# Fitting a nanobody to the helical face of an HPt domain

The site on this HPt domain-containing protein from Cytophagales poses a mixed chemical problem. Its helices present methionines, isoleucines and aromatic rings alongside acidic and basic side chains, so a binder has to cover the nonpolar surface without leaving charges stranded away from water.

The target sequence is: MYQLISPQTIIQYFGDDDEEMLREMIQIIIDTNLHDLKQLKQYYDNEEYAVIKKKCHKAKPSMSYVGAMKTRKLLEEIEGNLENSFDTYQELLRQIDIIEQELKNFLKSI

The starting nanobody, of 112 residues, is: EVQLVESGGGLVQAGGSLRLSCVASGIDLDDDFLAWYRQPPGNERDWVATIFGYLTFYADSVKGRFTVSRDNAKNTLYLQMNSLEPEDTATYYCWDASYEIWGQGTLVTVSS

Predicted complex (target, then binder):
Amino acid sequence: MYQLISPQTIIQYFGDDDEEMLREMIQIIIDTNLHDLKQLKQYYDNEEYAVIKKKCHKAKPSMSYVGAMKTRKLLEEIEGNLENSFDTYQELLRQIDIIEQELKNFLKSI
Amino acid sequence: EVQLVESGGGLVQAGGSLRLSCVASGIDLDDDFLAWYRQPPGNERDWVATIFGYLTFYADSVKGRFTVSRDNAKNTLYLQMNSLEPEDTATYYCWDASYEIWGQGTLVTVSS
Repeated sequence: MYQLISPQTIIQYFGDDDEEMLREMIQIIIDTNLHDLKQLKQYYDNEEYAVIKKKCHKAKPSMSYVGAMKTRKLLEEIEGNLENSFDTYQELLRQIDIIEQELKNFLKSI
Repeated sequence: EVQLVESGGGLVQAGGSLRLSCVASGIDLDDDFLAWYRQPPGNERDWVATIFGYLTFYADSVKGRFTVSRDNAKNTLYLQMNSLEPEDTATYYCWDASYEIWGQGTLVTVSS
């Protein structure tokens, strides 16, 4: 059972006839988008809001393609109010941990 | 001032080739989900191809004939179309998933 991602959405976008390509795509999302989002606290500390905005913005399609629409909404909220978004960012971190685990579980199931 | 501009469309005979370009301004195409769509006359927009990092994905109808690629130095997305068929006739659009923007489109007409 998946709370945040949607395996149906992933298969709908990328198909199920090339498991290796699907694994590579999901691994890139984990290693780039999710990794980058875990690293934003330093930019909040230094008030580098342009970097935060860019990283959140770039991660939105990946969240949509894995069906994580609640998490995509948090990214939109952060982008819309960068200077007051640290509490929202803390919730984003919690959801990203869940998404990463769910993506790894999905990869085991295929 | 984010903009995508397609070019390279035109009239081509069946079996021919075309290369479409999509030049981006105001955004950086690196590590984005970038796609080509096409809209046949009187029909809905259909997905054609996507590129993400080094990975490429294609609709079944174009596999083996079309190749999507990206030149980061030129901030340009390409679609190489080979072995064109009349059914490929459509307005072709590039799409950037991060910014959710479309280009204006470029018309491809494939004659018998």

All structures and binding outcomes here are computed, and none has been tested experimentally. Numbering is sequential along each chain and follows no antibody scheme. Each variant is made from, and compared with, the best design so far, called the incumbent.

## D30H and E100N

In the binder's CDR1, D30 makes a backbone hydrogen bond to target K58, while E100 in CDR3 forms a salt bridge with target R72. The predicted effect of replacing both is unfavorable. The variant has no reliable pose, so the cause is uncertain, though neutral asparagine cannot preserve the charge pair. The starting design stays.

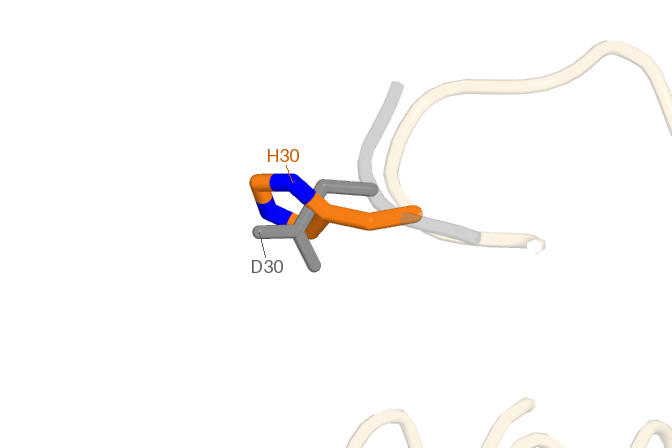
D30H, with no target residue near enough to draw; close-ups show old side chains in gray, new ones in orange and target residues in blue. Dashes in these pictures mark polar contacts in a single prediction; the text counts only contacts that most of the models share.

## Y54R and T56G

In CDR2, Y54 rests on target I28 and T56 grazes target M21. Set against the incumbent, this variant is predicted to be a stronger binder, and both mutations carry forward. R54 forms a salt bridge with target E24, G56 remains marginal, and binder L55 loses contact with target I28. The new charge pair is the likeliest benefit, although the mutations are not tested separately.

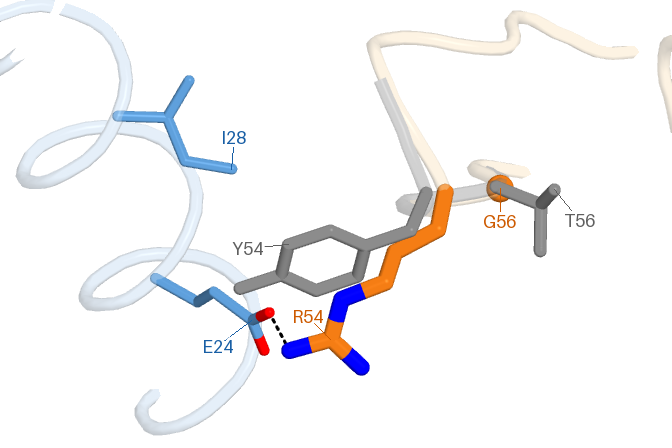
Y54R and T56G beside target E24 and I28.

## L55V and S98D

Binder L55 lies against target M21, E24 and M25, and S98 touches target P61 and makes a backbone hydrogen bond to target H57. Consider valine and aspartate in their places: they hurt predicted binding badly and are dropped. No dependable pose emerges. One possible cost is stripping water from a carboxylate beside the target's proline.

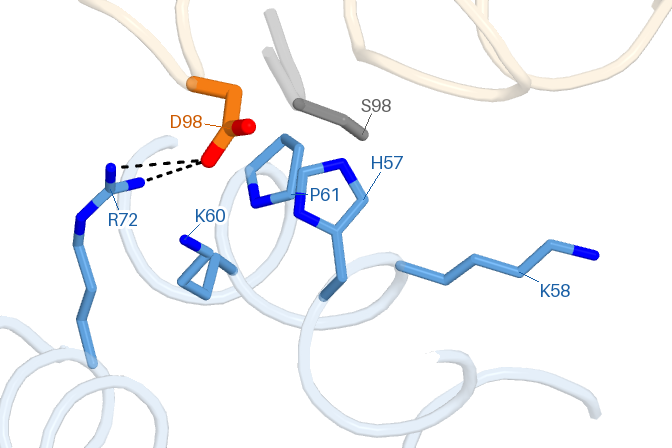
S98D among target H57, K58, K60, P61 and R72.

## F33T and F52Y

Binder F33 contacts target F14, P61, S62 and Y65, while F52 covers target M25, I28 and I29. Placed in the incumbent, these mutations shift predicted binding sharply for the worse, and neither is kept. The binder cannot be placed with confidence. Threonine removes a ring and tyrosine brings a hydroxyl to a nonpolar patch, so either could be responsible.

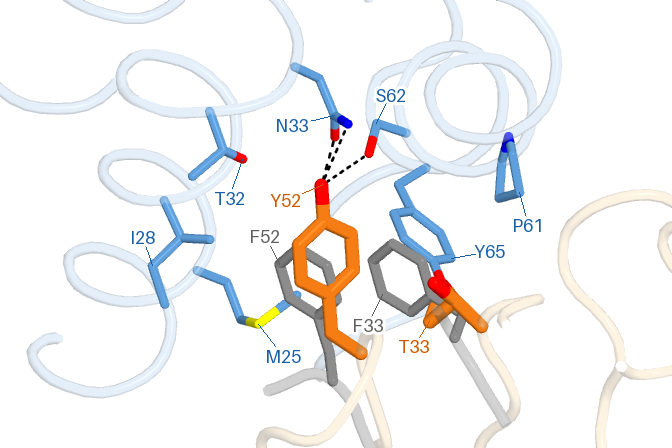
F52Y and F33T with target residues including M25, I28, P61 and Y65.

## D28L and D32P

Both binder aspartates engage target K58, D28 through a backbone hydrogen bond and D32 through packing and a salt bridge. Modeled together, the mutations appear to impair binding, so the incumbent stands. With no trustworthy pose, we can only suspect that proline constrains CDR1 awkwardly or that leucine suits this polar edge poorly.

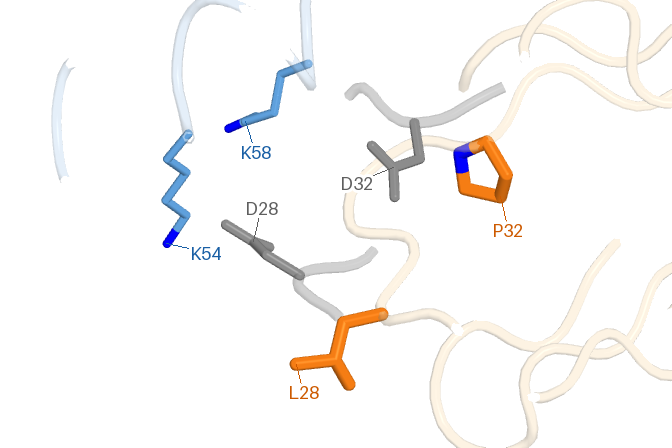
D32P and D28L near target K54 and K58.

## D32G, F52W and S98A

This variant alters all three binder loops: D32 pairs with target K58, F52 sits on target M25, I28 and I29, and S98 meets target H57 and P61. Swapped into the incumbent, the trio severely impairs predicted binding and is set aside. Its placement is too uncertain to explain the loss or to blame any one mutation.

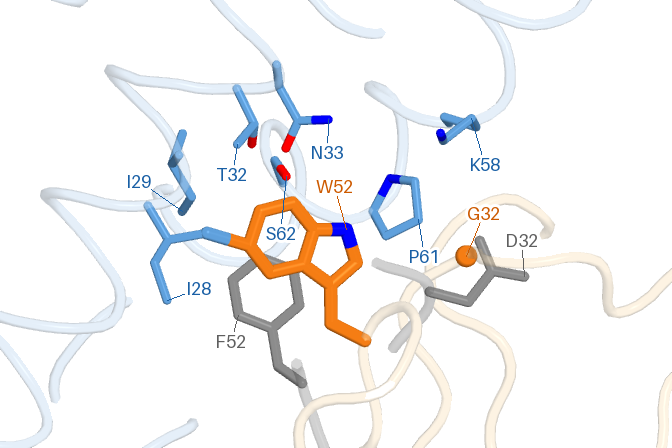
F52W and D32G with target residues including I28, I29, K58 and S62.

## L29Y, D32Y and F52L

Binder L29 has no steady target contact, D32 pairs with target K58, and F52 covers target M25, I28 and I29. For binding to the target, the prediction is strongly unfavorable, and the incumbent is unchanged. There is no settled pose to inspect. Leucine may cover the patch less well than a ring, and two added tyrosines may crowd CDR1.

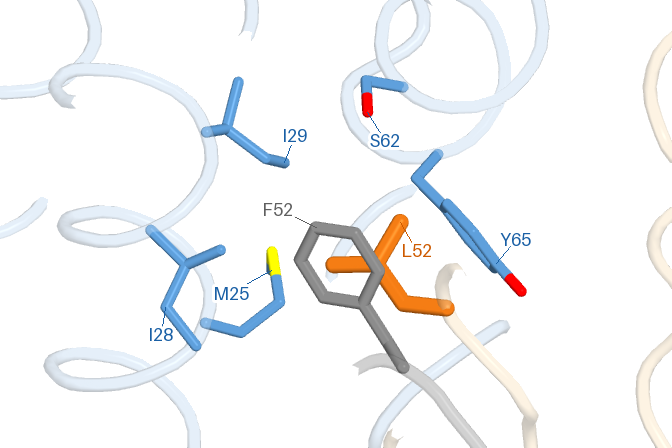
F52L facing target M25, I28, I29, S62 and Y65.

## D30E and F52V

In the incumbent, D30 only brushes target K58, and F52 still spans target M25, I28 and I29. By comparison, the variant is a weaker predicted binder and is discarded. E30 makes a backbone hydrogen bond to target K58, but V52 falls short of target I29. Binder F33 picks up that isoleucine while losing target F14, and L55 regains target I28. This looks like neighbors compensating imperfectly for an undersized side chain.

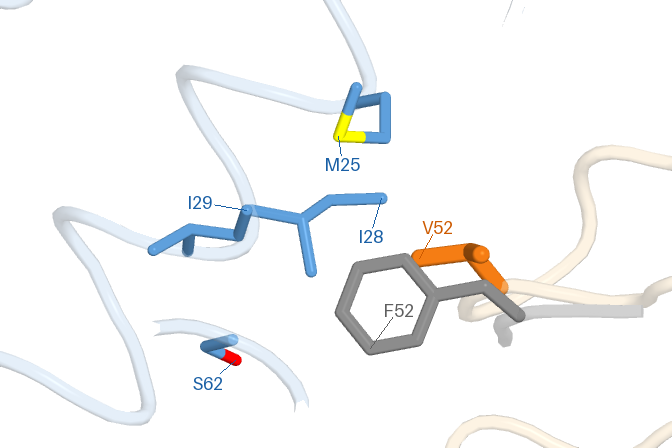
F52V beside target M25, I28, I29 and S62.

## D32G and F33W

Binder D32 holds the salt bridge to target K58, and F33 sits among target F14, P61, S62 and Y65. Take glycine and tryptophan here: they help predicted binding greatly, and the variant becomes the incumbent.

G32 makes no steady contact. W33 keeps target F14, P61 and Y65, reaches target M25 and hydrogen-bonds to target S62, while binder L55 recovers target I28. The indole plausibly offers both more nonpolar surface and a suitably placed donor, and glycine may help the loop accommodate it. However the credit divides, the pair more than repays the lost salt bridge.

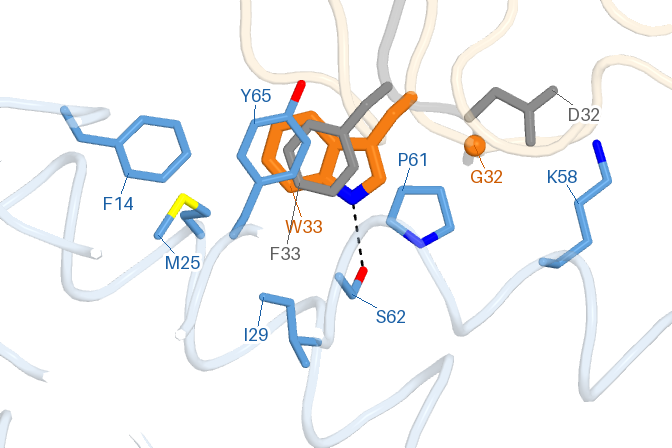
F33W and D32G with target residues including F14, M25, K58, P61, S62 and Y65.

## F52W, G53V and L55V

Within CDR2, F52 covers target M25, I28 and I29, G53 has no steady partner, and L55 touches target E24, M25 and I28. Introduced together, the mutations shift predicted binding favorably, and all three are kept.

W52 retains the same partners, V53 and R54 both gain packing against target I28, and V55 lies on target M21, E24 and M25. In the framework, K63 forms a salt bridge with target D17, although binder D60 also nears that like charge. Binder D28 loses its hydrogen bond to target K58. Fuller coverage around target I28 probably helps. F52W and L55V each appeared earlier in a losing variant, so the accompanying residues evidently matter.

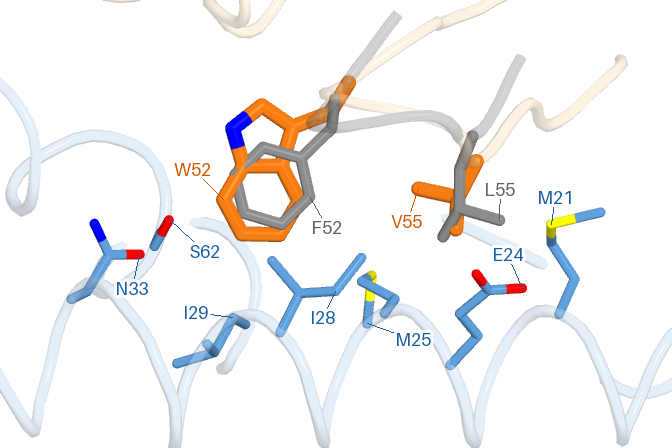
F52W and L55V with target residues including M21, E24, M25, I28 and I29.

## V55N and G56I

Binder V55 contacts target M21, E24 and M25, and G56 just reaches target M21. When modeled, this pair appears to impair binding severely, and the incumbent remains. No convincing pose results. An amide is probably a poor partner for two methionines, and isoleucine may restrict the loop's backbone.

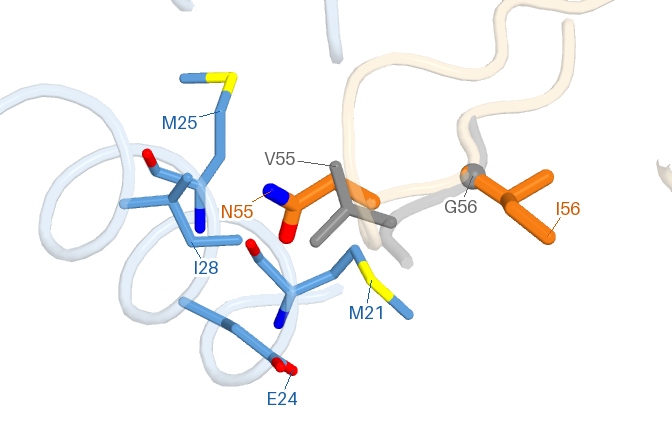
V55N and G56I, laid onto the earlier design's pose, with target M21, E24, M25 and I28.

## R54Y and A97G

Binder R54 lies along target E24 and I28, forming a salt bridge with the glutamate, and A97 rests on target P61. Swapping in tyrosine and glycine greatly impairs predicted binding, so neither is retained. Y54 keeps the packing but offers the glutamate only a hydrogen bond, and G97 scarcely reaches the proline. Binder V55 also loses target E24 and M25, and K63 loses target D17. Weaker charge pairing and looser packing probably both contribute.

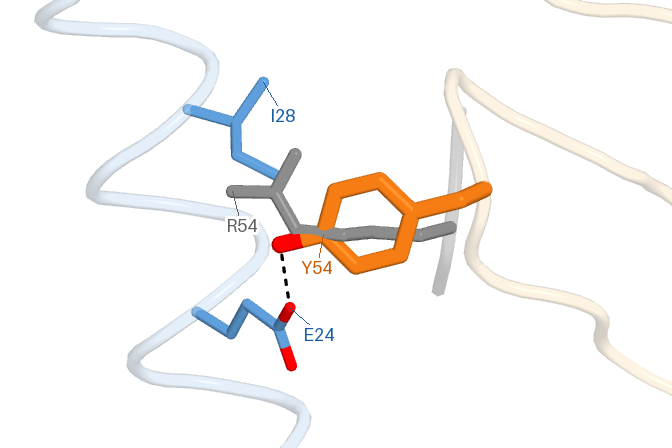
R54Y against target E24 and I28.

## R54Y, F57K and A97S

Here R54 gives up its charge beside target E24 and I28, F57 its ring against target F14, M21 and M25, and A97 its plain methyl on target P61. The computed effect on binding is strongly unfavorable, and the variant is dropped. Its pose is unresolved, but lysine in a nonpolar patch is an obvious suspect, along with the forfeited salt bridge.

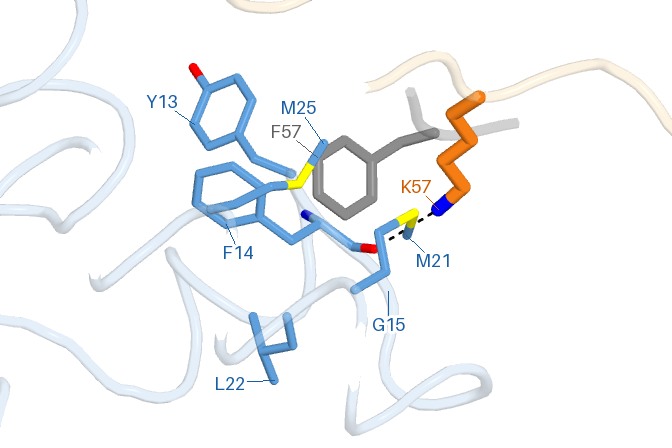
F57K with target residues including Y13, F14, M21, L22 and M25.

## V55L and S98A

Binder V55 touches target M21, E24 and M25, and S98 now leans only on target H57. Set against the incumbent, the variant is predicted to bind about equally well and does not replace it. L55 adds target I28 and A98 adds target P61, but binder V53 and R54 lose their packing on that isoleucine, and R54 also loses packing on target E24. The gains and losses may simply cancel.

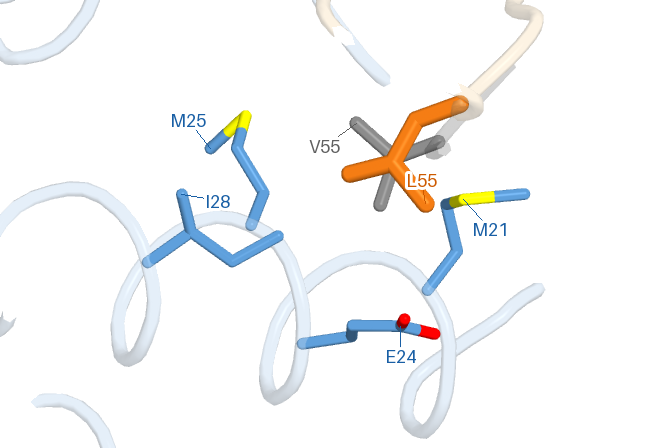
V55L beside target M21, E24, M25 and I28.

## G56I and F57W

Binder G56 skims target M21, while F57 fits against target F14, M21 and M25. Consider enlarging both: this hurts predicted binding, and the incumbent holds. Neither larger residue finds a new partner. Elsewhere, binder D31 gains a salt bridge with target K58, W33 adds packing on target S62, and D60 is no longer close to target D17. These changes look helpful, so the contacts do not explain the result.

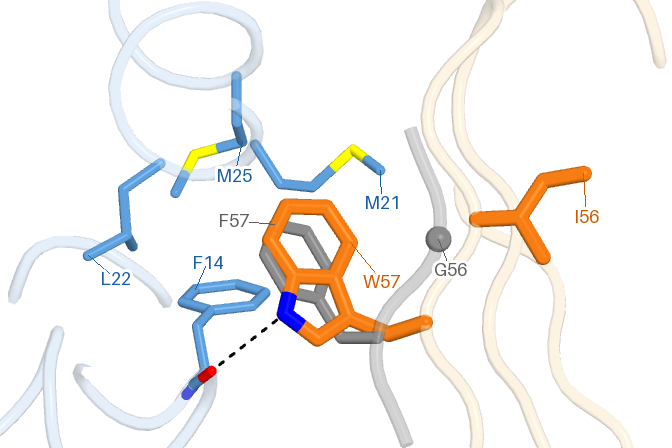
F57W and G56I with target F14, M21, L22 and M25.

## W33F, V55I and F57L

Binder W33 packs against target F14, M25, P61 and Y65 and hydrogen-bonds to target S62, while V55 and F57 share target M21 and M25. Placed in the incumbent, the three mutations shift predicted binding far downward and are rejected. No pose is well defined. Each exchange is conservative, but shrinking two aromatic residues and removing the indole donor could undo the fit.

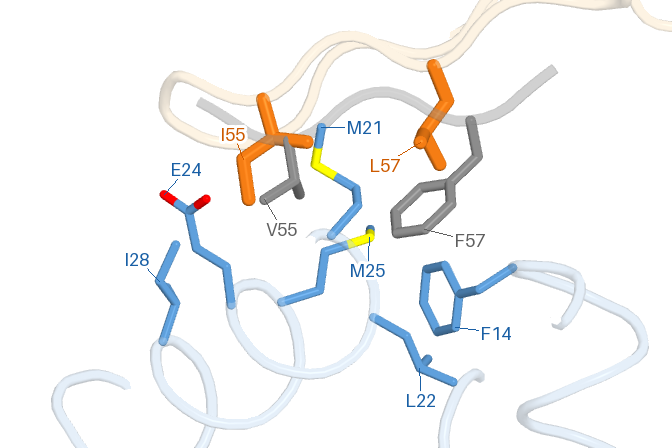
V55I and F57L with target F14, M21, L22, E24, M25 and I28.

## G56H and S98A

Binder G56 makes only glancing contact with target M21, and S98 touches target H57. In the model, this pair appears to enhance binding, and the variant takes over as incumbent. H56 now packs against target M21, and A98 contacts both target H57 and P61. Since S98A also featured in an even result, histidine is a tempting explanation, but V55L could have masked a benefit of alanine there.

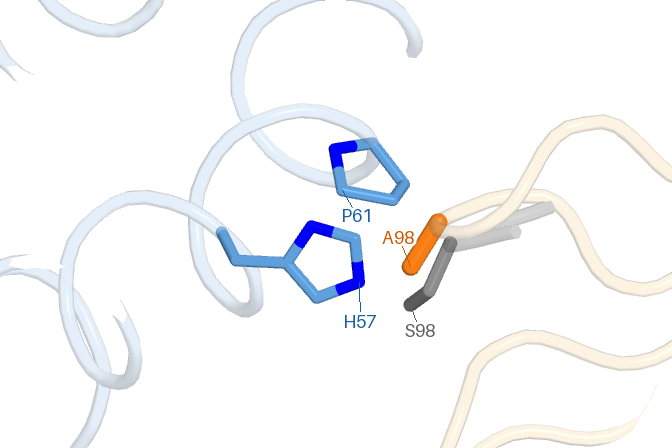
S98A beside target H57 and P61.

## V53P and Y99L

Binder V53 sits on target I28, and Y99 on target H57. Swapped into the incumbent, these mutations heavily impair predicted binding and are not carried forward. The complex has no reliable geometry. Proline may distort CDR2, and leucine may be a poorer partner for histidine than a flat ring.

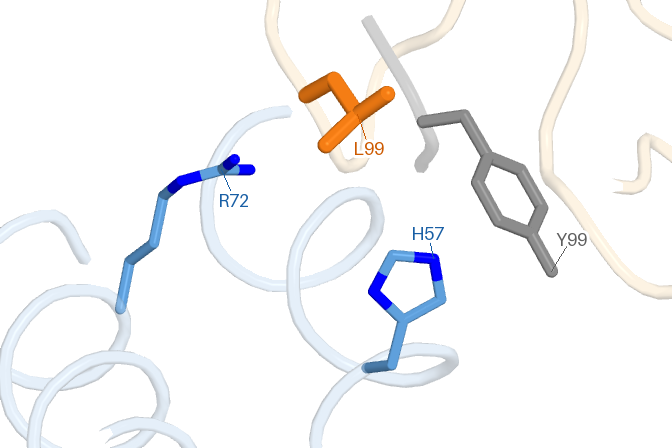
Y99L near target H57 and R72.

## R54F, V55R and H56P

Binder R54 pairs with target E24 and touches target I28, V55 contacts target M21, E24 and M25, and H56 rests on target M21. The binding prediction is strongly unfavorable, leaving the incumbent in place.

The pose shifts. R55 takes over the salt bridge to target E24, while F54 and P56 make no steady contact. Binder W47, W52 and F57 gain target M21, T32 and E24 respectively, but W33, W52 and V53 lose target F14, M25 and I28. Relocating the charge pair apparently cannot compensate for disturbing the central packing.

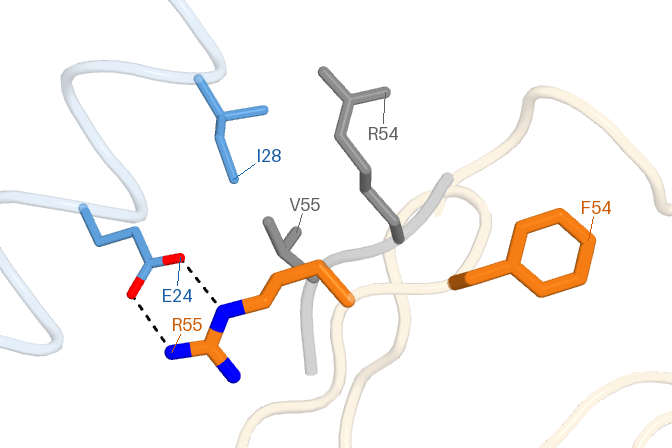
V55R and R54F with target E24 and I28, the old binder laid onto the new pose.

## The final design

The best design overall is the incumbent produced by G56H and S98A, and it is predicted to bind far better than the starting nanobody. Relative to that start, it carries D32G, F33W, F52W, G53V, Y54R, L55V, T56H and S98A, and its interface is modeled with confidence.

Its sequence is: EVQLVESGGGLVQAGGSLRLSCVASGIDLDDGWLAWYRQPPGNERDWVATIWVRVHFYADSVKGRFTVSRDNAKNTLYLQMNSLEPEDTATYYCWDAAYEIWGQGTLVTVSS

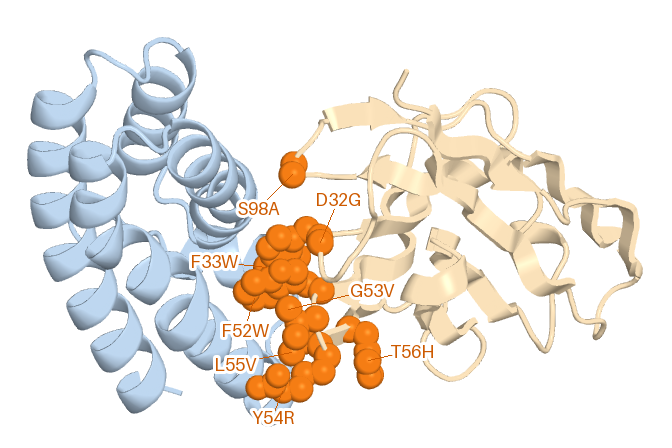
The final complex, with the target pale blue, the binder pale orange and side chains that differ from the start as orange spheres.

## What this target wants from a binder

The predictions favor an aromatic core at binder positions 33, 52 and 57. W33 spans target F14, M25, P61 and Y65 and hydrogen-bonds to target S62, W52 covers target M25, I28 and I29, and F57 covers target F14, M21, L22 and M25. Around that core they favor compact nonpolar residues, with V53 on target I28, V55 on the methionines, and A97 and A98 on target P61. Leucine also appears acceptable at 55. The rings of H56 and Y99 extend the packing to target M21 and H57.

At the rim, the favored design pairs binder R54 with target E24, K63 with target D17, and E100 with target R72. A salt bridge to target K58 appears dispensable when the binder has G32 and W33.

The predictions argue against shrinking the core aromatics, putting strongly polar or charged side chains at 55 or 57, placing aspartate at 98, trading R54 for an aromatic, or introducing proline at 32, 53 or 56. Every variant changes several residues at once, so these preferences are inferred from combinations, and a mutation that loses in one setting may deserve another try with different neighbors.